Interviewer: What is the target, and where does the binder sit on it?

Designer: It is an NTP pyrophosphohydrolase MazG-like domain-containing protein, possibly just one domain of it. The binder, an antibody Fv, sits on a helical surface with many acidic residues and several aromatic ones. Nothing here is measured in a lab: structures and effects alike are computed.

Interviewer: These are the sequences, numbered sequentially along each chain rather than by an antibody scheme.

Target: MEVKYVQEKLKEMYFKKDSERGVYATFTWLVEEIGELAEALLSNNKDSIEEELADVIAWAFSIANLANIDVEEALRKKYKL

Starting design: VH: QVQLVQSGAEVKKPGSSVKVSCKASGGIFSNLLISWVRQAPGQGLEWMGWILAVNGKTNYAQKFQGRVIITADESSNTAYMELNSLKSEDTAVYYCAKLHLFILGGVFHPLSLQFEIWGQGTMVTVSS VL: DIVLTQTPLSLPVSLGDQASISCRSSQSLDEGPGVSLLHWYLQKPGQSPKLLIYKAYRRFSGVPDRFSGSGSGTDFTLKISRVEAEDLGVYFCSQGGEGQPITFGAGTKLELK

This is the structural model for those sequences.
């Protein structure tokens, strides 16, 4: 699964709601979901860790979409991939 | 762990008022979002409103706007719900409950509003 | 206000059965990835409600794993994989997030046949 495809699909699903909420409220949700991942790690429950980690990554793509940043290209540029 | 203990049962006449207390322990009171929910006998749950303890900001259900007053007293770690102009249909168990409250950078965010901890309930009977 | 419709209103079971309870919302409760603002409570006879599931599928601390939540948008389900006697009571769904009045479903009574 390509990073660009994932970002595109998450944009289709959530960009309208994220745009209405705004970048700072969207960031606040990302941090809240990081808290859910922390709870999953403390419980040592692999299924919960997988779910919460996927959600955290998806919320990071929401920030990228609001900022009009291509995540694949950003990673390629920063880490020389 | 936060615990919520409510005042005892009350019997009231129509037209009077009732004030139910909810004492919190086991946490930082100013970090609490306290809500009031009632349940008439044999019926479902009805949200009345909440208060943010740190600054006294309230949000009331439209049905109770103008009749309910929710307050918080940090010195006693106690929230209060006062319901005025009582009618027989106000006969119910009244619960206080702690809502989830997300705190980031010293700012309080009522993002997801689930009731995490409940008081034991206070029966208020309104009869002539 | 967002209306929550629970079905069934009464669910007779035998101990050990799987139970499934539906909650339908008058509008989408989705906020974003992994976030639907739908919560489930159990009220046992003579007790206060207790939180079971929050944000559609997350089990609250101390809740047994036989309880699971699923759904998104307007359609949500609570499942109990094997009903135990301590699970009997009334199940409520609720919704609540910033900017909306909190509302509850009418309840589903889980009771022995």
């Amino acid at each position: 699964m390509e990073v660009k495809y994932v970002q595109e699909k998450l944009k289709e699903m959530y960009f309208k709601k994220d745009s209405e909420r705004g970048v700072y409220a969207t960031f606040t949700w990302l941090v809240e979901e990081i808290g859910e991942l922390a709870e999953a790690l403390l419980s040592n429950n692999k299924d919960s860790i997988e779910e919460e980690l996927a959600d955290v990554i998806a919320w990071a793509f929401s920030i990228a979409n609001l900022a009009n940043i291509d995540v694949e290209e950003a990673l390629r540029k920063k880490y020389k991939l | 762990q936060v615990q919520l203990v409510q005042s005892g049962a009350e019997v009231k006449k129509p037209g009077s008022s009732v004030k139910v207390s909810c004492k919190a322990s086991g946490g930082i009171f100013s970090n609490l979002l306290i809500s009031w929910v009632r349940q008439a006998p044999g019926q479902g749950l009805e949200w009345m409103g909440w208060i943010l303890a740190v600054n006294g900001k309230t949000n009331y259900a439209q049905k109770f706007q103008g009749r309910v007053i929710i307050t918080a007293d940090e010195s006693s770690n106690t929230a209060y719900m006062e319901l005025n102009s009582l009618k027989s249909e106000d006969t119910a168990v009244y619960y206080c409950a702690k809502l989830h409250l997300f705190i980031l950078g010293g700012v309080f965010h009522p993002l997801s509003l689930q009731f995490e901890i409940w008081g034991q309930g206070t029966m208020v009977t309104v009869s002539s | 206000d967002i209306v929550l419709t629970q079905t069934p209103l009464s669910l007779p079971v035998s101990l050990g059965d799987q139970a499934s309870i539906s909650c339908r919302s008058s509008q989408s409760l989705d906020e974003g990835p992994g976030v639907s603002l739908l919560h489930w409570y159990l009220q046992k006879p003579g007790q206060s409600p207790k939180l079971l599931i929050y944000k559609a599928y997350r089990r609250f601390s101390g809740v047994p794993d036989r309880f699971s939540g699923s759904g998104s948008g307007t359609d949500f389900t609570l499942k109990i994989s094997r009903v135990e006697a301590e699970d009997l009571g009334v199940y409520f769904c609720s919704q609540g997030g910033e900017g909306q009045p909190i509302t509850f479903g009418a309840g589903t009574k889980l009771e022995l046949k």

Each variant builds on the best design so far. Take V to T at VL position 35, in CDR-L1, where valine rests against target W29, E33 and W59. Does it improve binding?

Designer: No, predicted binding stays about the same, so valine stays. Threonine, similar in size, keeps both tryptophan contacts, though target E33 loses its contact here and its salt bridge with VL K55.

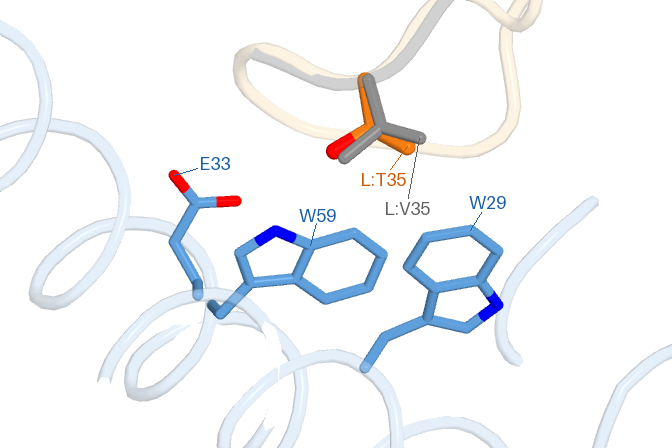
VL V to T at position 35, with the old side chain gray, the new one orange, and target W29, E33 and W59 blue. Each close-up shows one of several predicted models, with close polar atoms joined by dashes; the description keeps to bonds found in a majority of the models.

Interviewer: Now pair G to S at VL position 34 with R to I at VL position 58, in CDR-L2. The glycine grazes target E33 and D55; the arginine forms salt bridges with E33, E36, E52 and D55. Which way does binding move?

Designer: Sharply downward in the prediction, and the pair is dropped. There is no reliable structure to inspect. Removing a positive charge from an acidic cluster is a plausible cause, but either mutation could contribute.

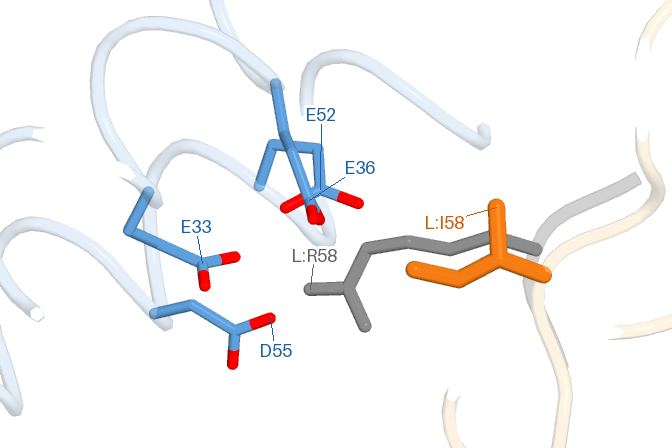
VL R to I at position 58, with target E33, E36, E52 and D55.

Interviewer: Back at the valine touching target W29, E33 and W59, does V to A at VL position 35 keep, gain or lose binding?

Designer: It is expected to gain, and becomes the best design so far. Alanine touches only W29, while VL P33 picks up target D55. VL E31 and K55 each lose a contact, so the benefit may come from a smaller side chain letting the loop settle.

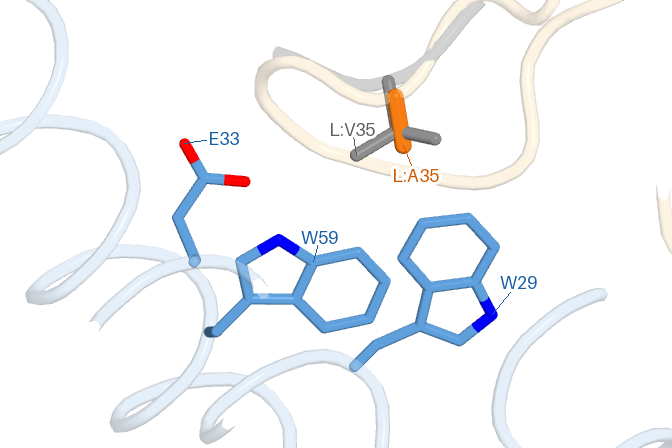
VL V to A at position 35, with target W29, E33 and W59.

Interviewer: That proline lies against target Y14, D55, A58 and W59, with a backbone hydrogen bond to W59. Is P to D at VL position 33 likely to make the binder stickier?

Designer: No, it is predicted to be far less sticky, so proline stays. Aspartate keeps the backbone bond and adds a hydrogen bond to Y14, but stops packing against D55 and W59. A charge probably suits this largely nonpolar pocket poorly.

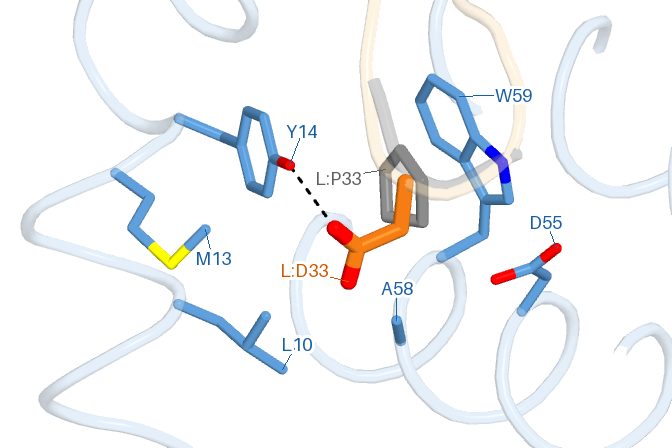
VL P to D at position 33, with target Y14, D55, A58 and W59.

Interviewer: VL Y57 hydrogen-bonds to target D55. Does Y to T at position 57 improve binding?

Designer: No, modelled binding is about level, and tyrosine stays. Threonine makes no consistent contact, which suggests that this hydrogen bond is dispensable.

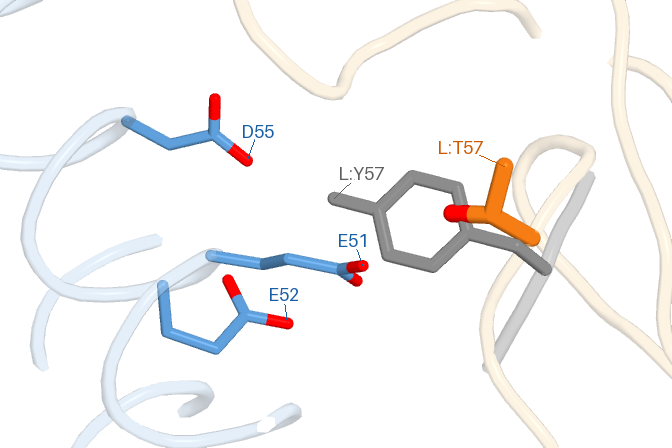
VL Y to T at position 57, with target E51, E52 and D55.

Interviewer: VL L37 leans on target W29. In which direction does L to T at position 37 push binding?

Designer: Hardly anywhere, by prediction, so leucine remains. Threonine only brushes W29, while VL E98 gains a hydrogen bond to it and a salt bridge with target R21, perhaps compensating.

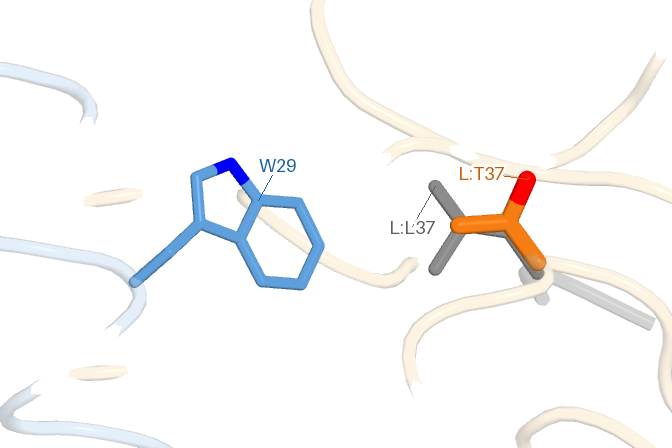
VL L to T at position 37, with target W29.

Interviewer: VL Y54, in the framework, hydrogen-bonds to target E36 and E39 and lies against E36. Does Y to K at position 54 keep, gain or lose binding?

Designer: It is expected to keep it, and is not carried forward. Lysine forms salt bridges with the same glutamates, apparently an even trade.

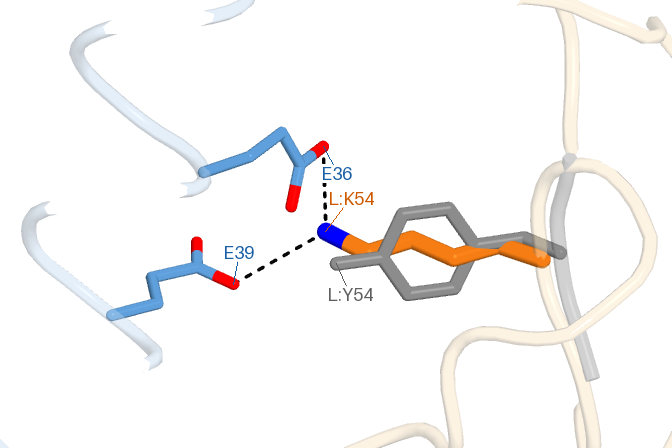
VL Y to K at position 54, with target E36 and E39.

Interviewer: VL G32 only skims target Y14 and W59. Does G to M at position 32 make the binder stickier?

Designer: No, predicted binding is far weaker, and glycine stays. Methionine reaches target Y14, A58 and W59, but VL P33 loses target D55 and A58, and VL E31 loses its backbone bond to target R21. Methionine seems to compete with proline for the pocket.

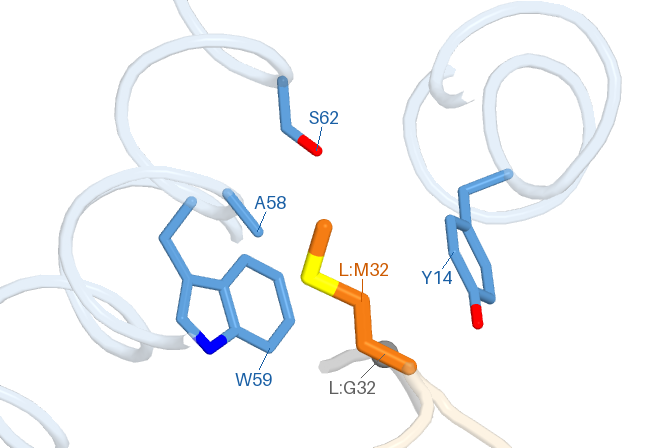
VL G to M at position 32, with target Y14, A58, W59 and S62.

Interviewer: VL A35 touches just target W29. Does A to D at position 35 help?

Designer: No, it is predicted to bind worse, so alanine stays. Aspartate adds packing and a hydrogen bond with target W59, but sits close to target E32 and E33. Repulsion between like charges probably outweighs the additions.

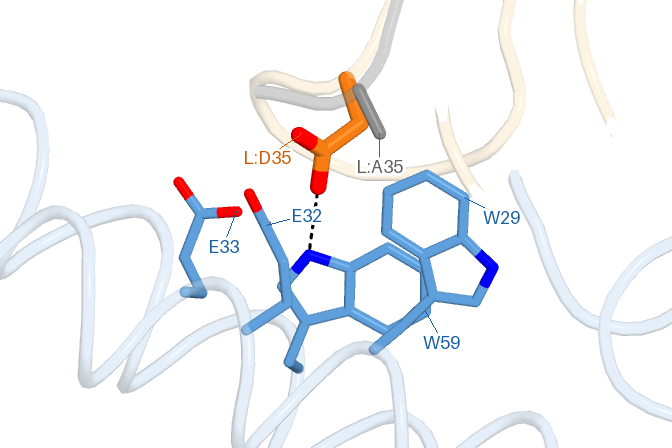
VL A to D at position 35, with target W29, E32, E33 and W59.

Interviewer: Consider R to T at VL position 58 with R to Y at VL position 59. The first arginine bridges the acidic cluster; the second scarcely reaches target N45. Which way does binding go?

Designer: Downward, as modelled, and both arginines stay. Threonine only grazes target E36 and E52, tyrosine finds no lasting contact, and VL Y54 loses its hydrogen bond to E36. The missing salt bridges are the likely cost, though this variant cannot separate the mutations.

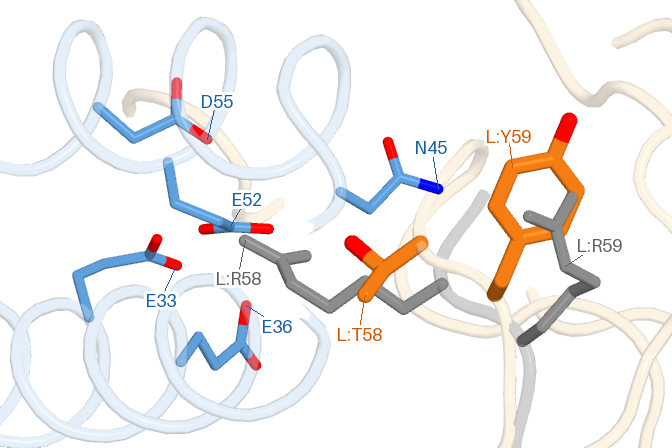
VL R to T at position 58 and R to Y at position 59, with target E33, E36, N45, E52 and D55.

Interviewer: What about G to L at VL position 34 with Y to F at VL position 54? The glycine brushes target E33 and D55, and the tyrosine hydrogen-bonds to target E36 and E39. Is binding kept, gained or lost?

Designer: A large loss is expected, and neither is kept. The binder's placement is too uncertain for contacts to explain it. Leucine might crowd the loop, and phenylalanine lacks the bonding hydroxyl.

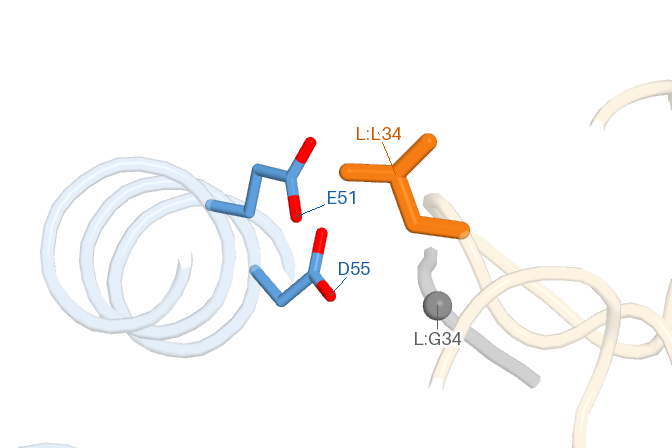
VL G to L at position 34, with target E51 and D55.

Interviewer: VL E31 forms salt bridges with target K17 and R21, has a backbone bond to R21 and touches W29. Is E to I at position 31 stickier?

Designer: No, predicted binding is essentially unchanged, so the mutation is set aside. Isoleucine keeps the backbone bond and lies against target K17, W29 and W59, while VL E98 pairs with R21. These contacts may offset the lost charge.

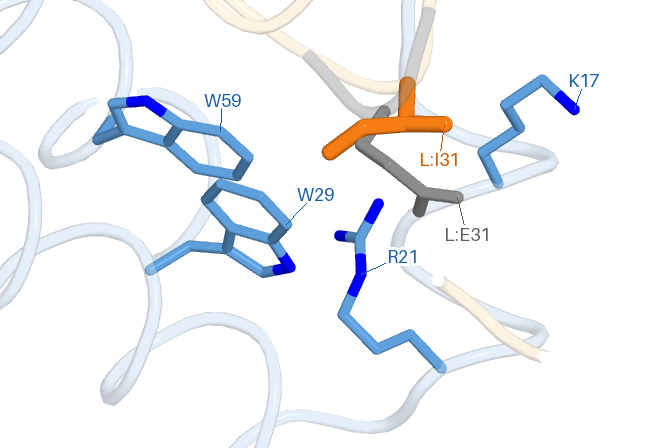
VL E to I at position 31, with target K17, R21, W29 and W59.

Interviewer: In CDR-H3, VH F102 rests on target T28, V31 and E32. Does F to L at position 102 improve binding?

Designer: Yes, predicted binding goes up, making this the best design so far. Leucine touches only T28. VH L111 loses target E32, but VH H100 now packs against that glutamate and hydrogen-bonds to it. Removing the ring may give the histidine room.

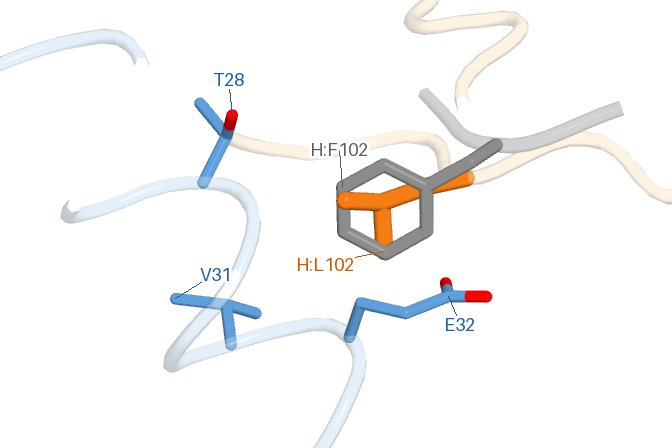
VH F to L at position 102, with target T28, V31 and E32.

Interviewer: Next, S to G at VH position 112 comes with E to W at VL position 31. The serine skims target W29 and E32; the glutamate now touches W29 and holds target R21 by a salt bridge and a backbone bond. Where does binding go?

Designer: Upward in the prediction, so both join the best design so far. Tryptophan lies against target K17 and keeps the backbone bond, while glycine grazes W29. VL D30 gains a backbone bond to K17, and VH L102 and L111 reach target V31 and E32 respectively, though VL K55 loses its bridge to target E36. Both loops may fit better, but neither mutation can be credited alone.

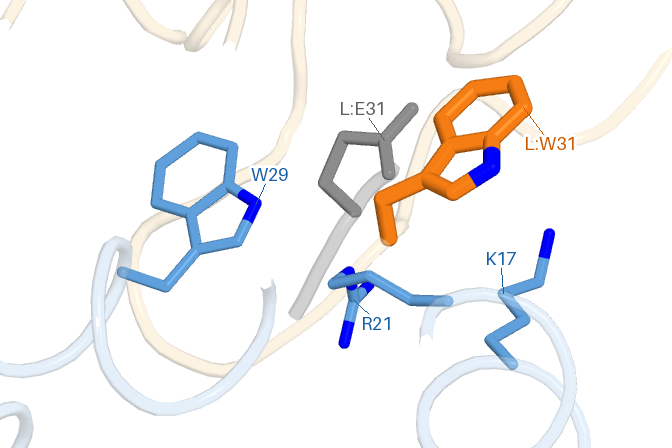
VL E to W at position 31, with target K17, R21 and W29.

Interviewer: Take D to F at VL position 30 with P to R at VL position 33. The aspartate has that bond to target K17, and the proline sits among target Y14, D55, A58 and W59. Is binding kept, gained or lost?

Designer: It is expected to fall steeply, and the pair is discarded. No dependable arrangement emerges. Arginine may be too large and polar for the proline's pocket, although phenylalanine could also matter.

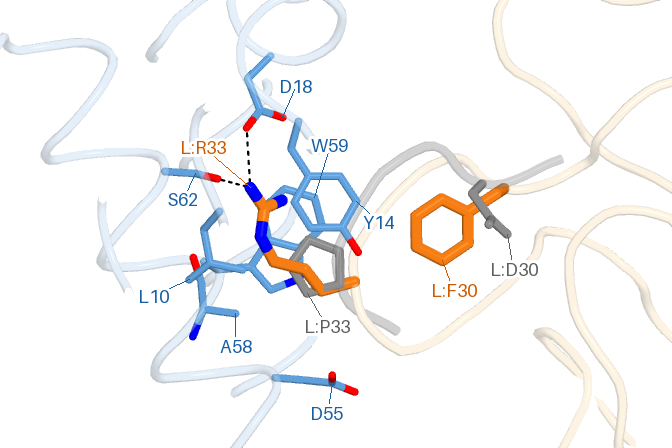
VL P to R at position 33 and D to F at position 30, with target Y14, D18, D55, A58 and W59.

Interviewer: And P to G at VL position 33 with Y to R at VL position 57? The proline fills the same pocket, and the tyrosine hydrogen-bonds to target D55. Is that stickier?

Designer: No, it is modelled as far less sticky, so neither is kept. Arginine forms salt bridges with target E51, E52 and D55, but glycine hardly touches the pocket. The new bridges probably cannot replace proline's packing and rigidity.

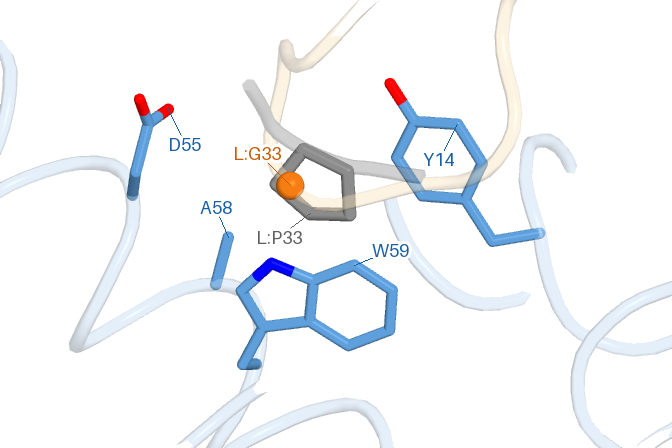
VL P to G at position 33, with target Y14, D55, A58 and W59.

Interviewer: VH L111 contacts target T28, W29 and E32. Does L to N at position 111 bind better?

Designer: No, computed binding stays about the same, and leucine remains. Asparagine hydrogen-bonds to T28 and still touches W29 and E32, while VL Y57 loses its bond to target D55. Similar size may be enough here.

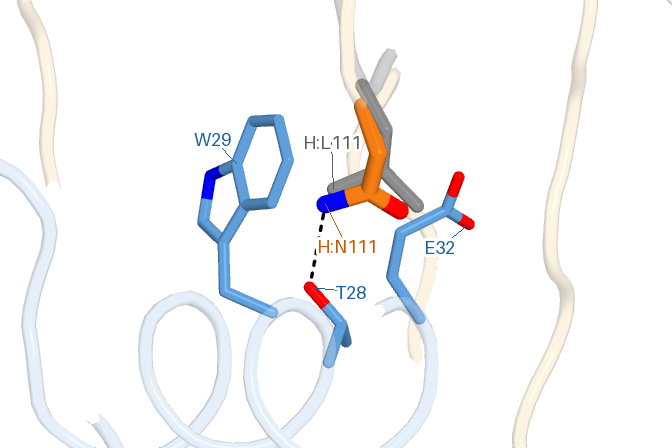
VH L to N at position 111, with target T28, W29 and E32.

Interviewer: VL R58 bridges target E33, E36, E52 and D55. Which way does R to N at position 58, alone, push binding?

Designer: Far downward, by prediction, so arginine stays. Asparagine merely brushes E36 and E52, and VL Y54 loses its hold on E36. VL K55 gains bridges to E33 and E36, but apparently cannot substitute for arginine's reach into the cluster.

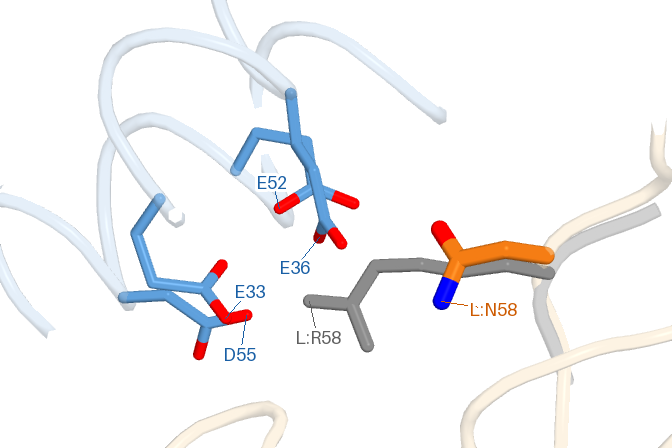
VL R to N at position 58, with target E33, E36, E52 and D55.

Interviewer: Which design is best overall?

Designer: The one with V to A at position 35 and E to W at position 31 in VL, plus F to L at position 102 and S to G at position 112 in VH. It is predicted to bind far better than the start, with a confidently modelled interface.

Final design: VH: QVQLVQSGAEVKKPGSSVKVSCKASGGIFSNLLISWVRQAPGQGLEWMGWILAVNGKTNYAQKFQGRVIITADESSNTAYMELNSLKSEDTAVYYCAKLHLLILGGVFHPLGLQFEIWGQGTMVTVSS VL: DIVLTQTPLSLPVSLGDQASISCRSSQSLDWGPGASLLHWYLQKPGQSPKLLIYKAYRRFSGVPDRFSGSGSGTDFTLKISRVEAEDLGVYFCSQGGEGQPITFGAGTKLELK

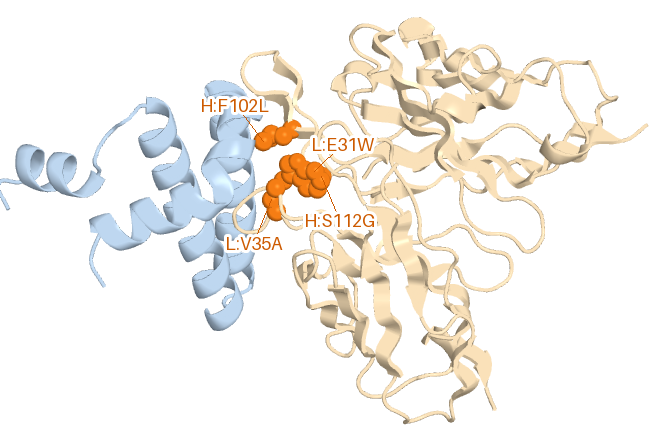
The final complex, with the target pale blue, the binder pale orange and side chains that differ from the start as orange spheres.

Interviewer: So what does this target want from a binder?

Designer: The predictions favor two anchors: a long, positive side chain, VL R58, among target E33, E36, E52 and D55, and a compact, nonpolar one, VL P33, against target Y14, A58 and W59. Around the proline they favor small residues: glycine at VL 32, alanine at VL 35 and probably glycine at VL 34, whose replacements come only in pairs.

In CDR-H3, VH L102, L104, H109 and L111 cover the target helix from A25 to E32, with leucine preferred to phenylalanine at 102 and VH H100 bonding to target E32. VL W31 and VH G112 are favored together. There is some latitude elsewhere, with threonine tolerated at VL 37 or 57, lysine at VL 54 and asparagine at VH 111.

The predictions argue against replacing either anchor, adding bulk beside the proline, or placing a negative charge next to target E32 and E33, even when the mutation brings new contacts.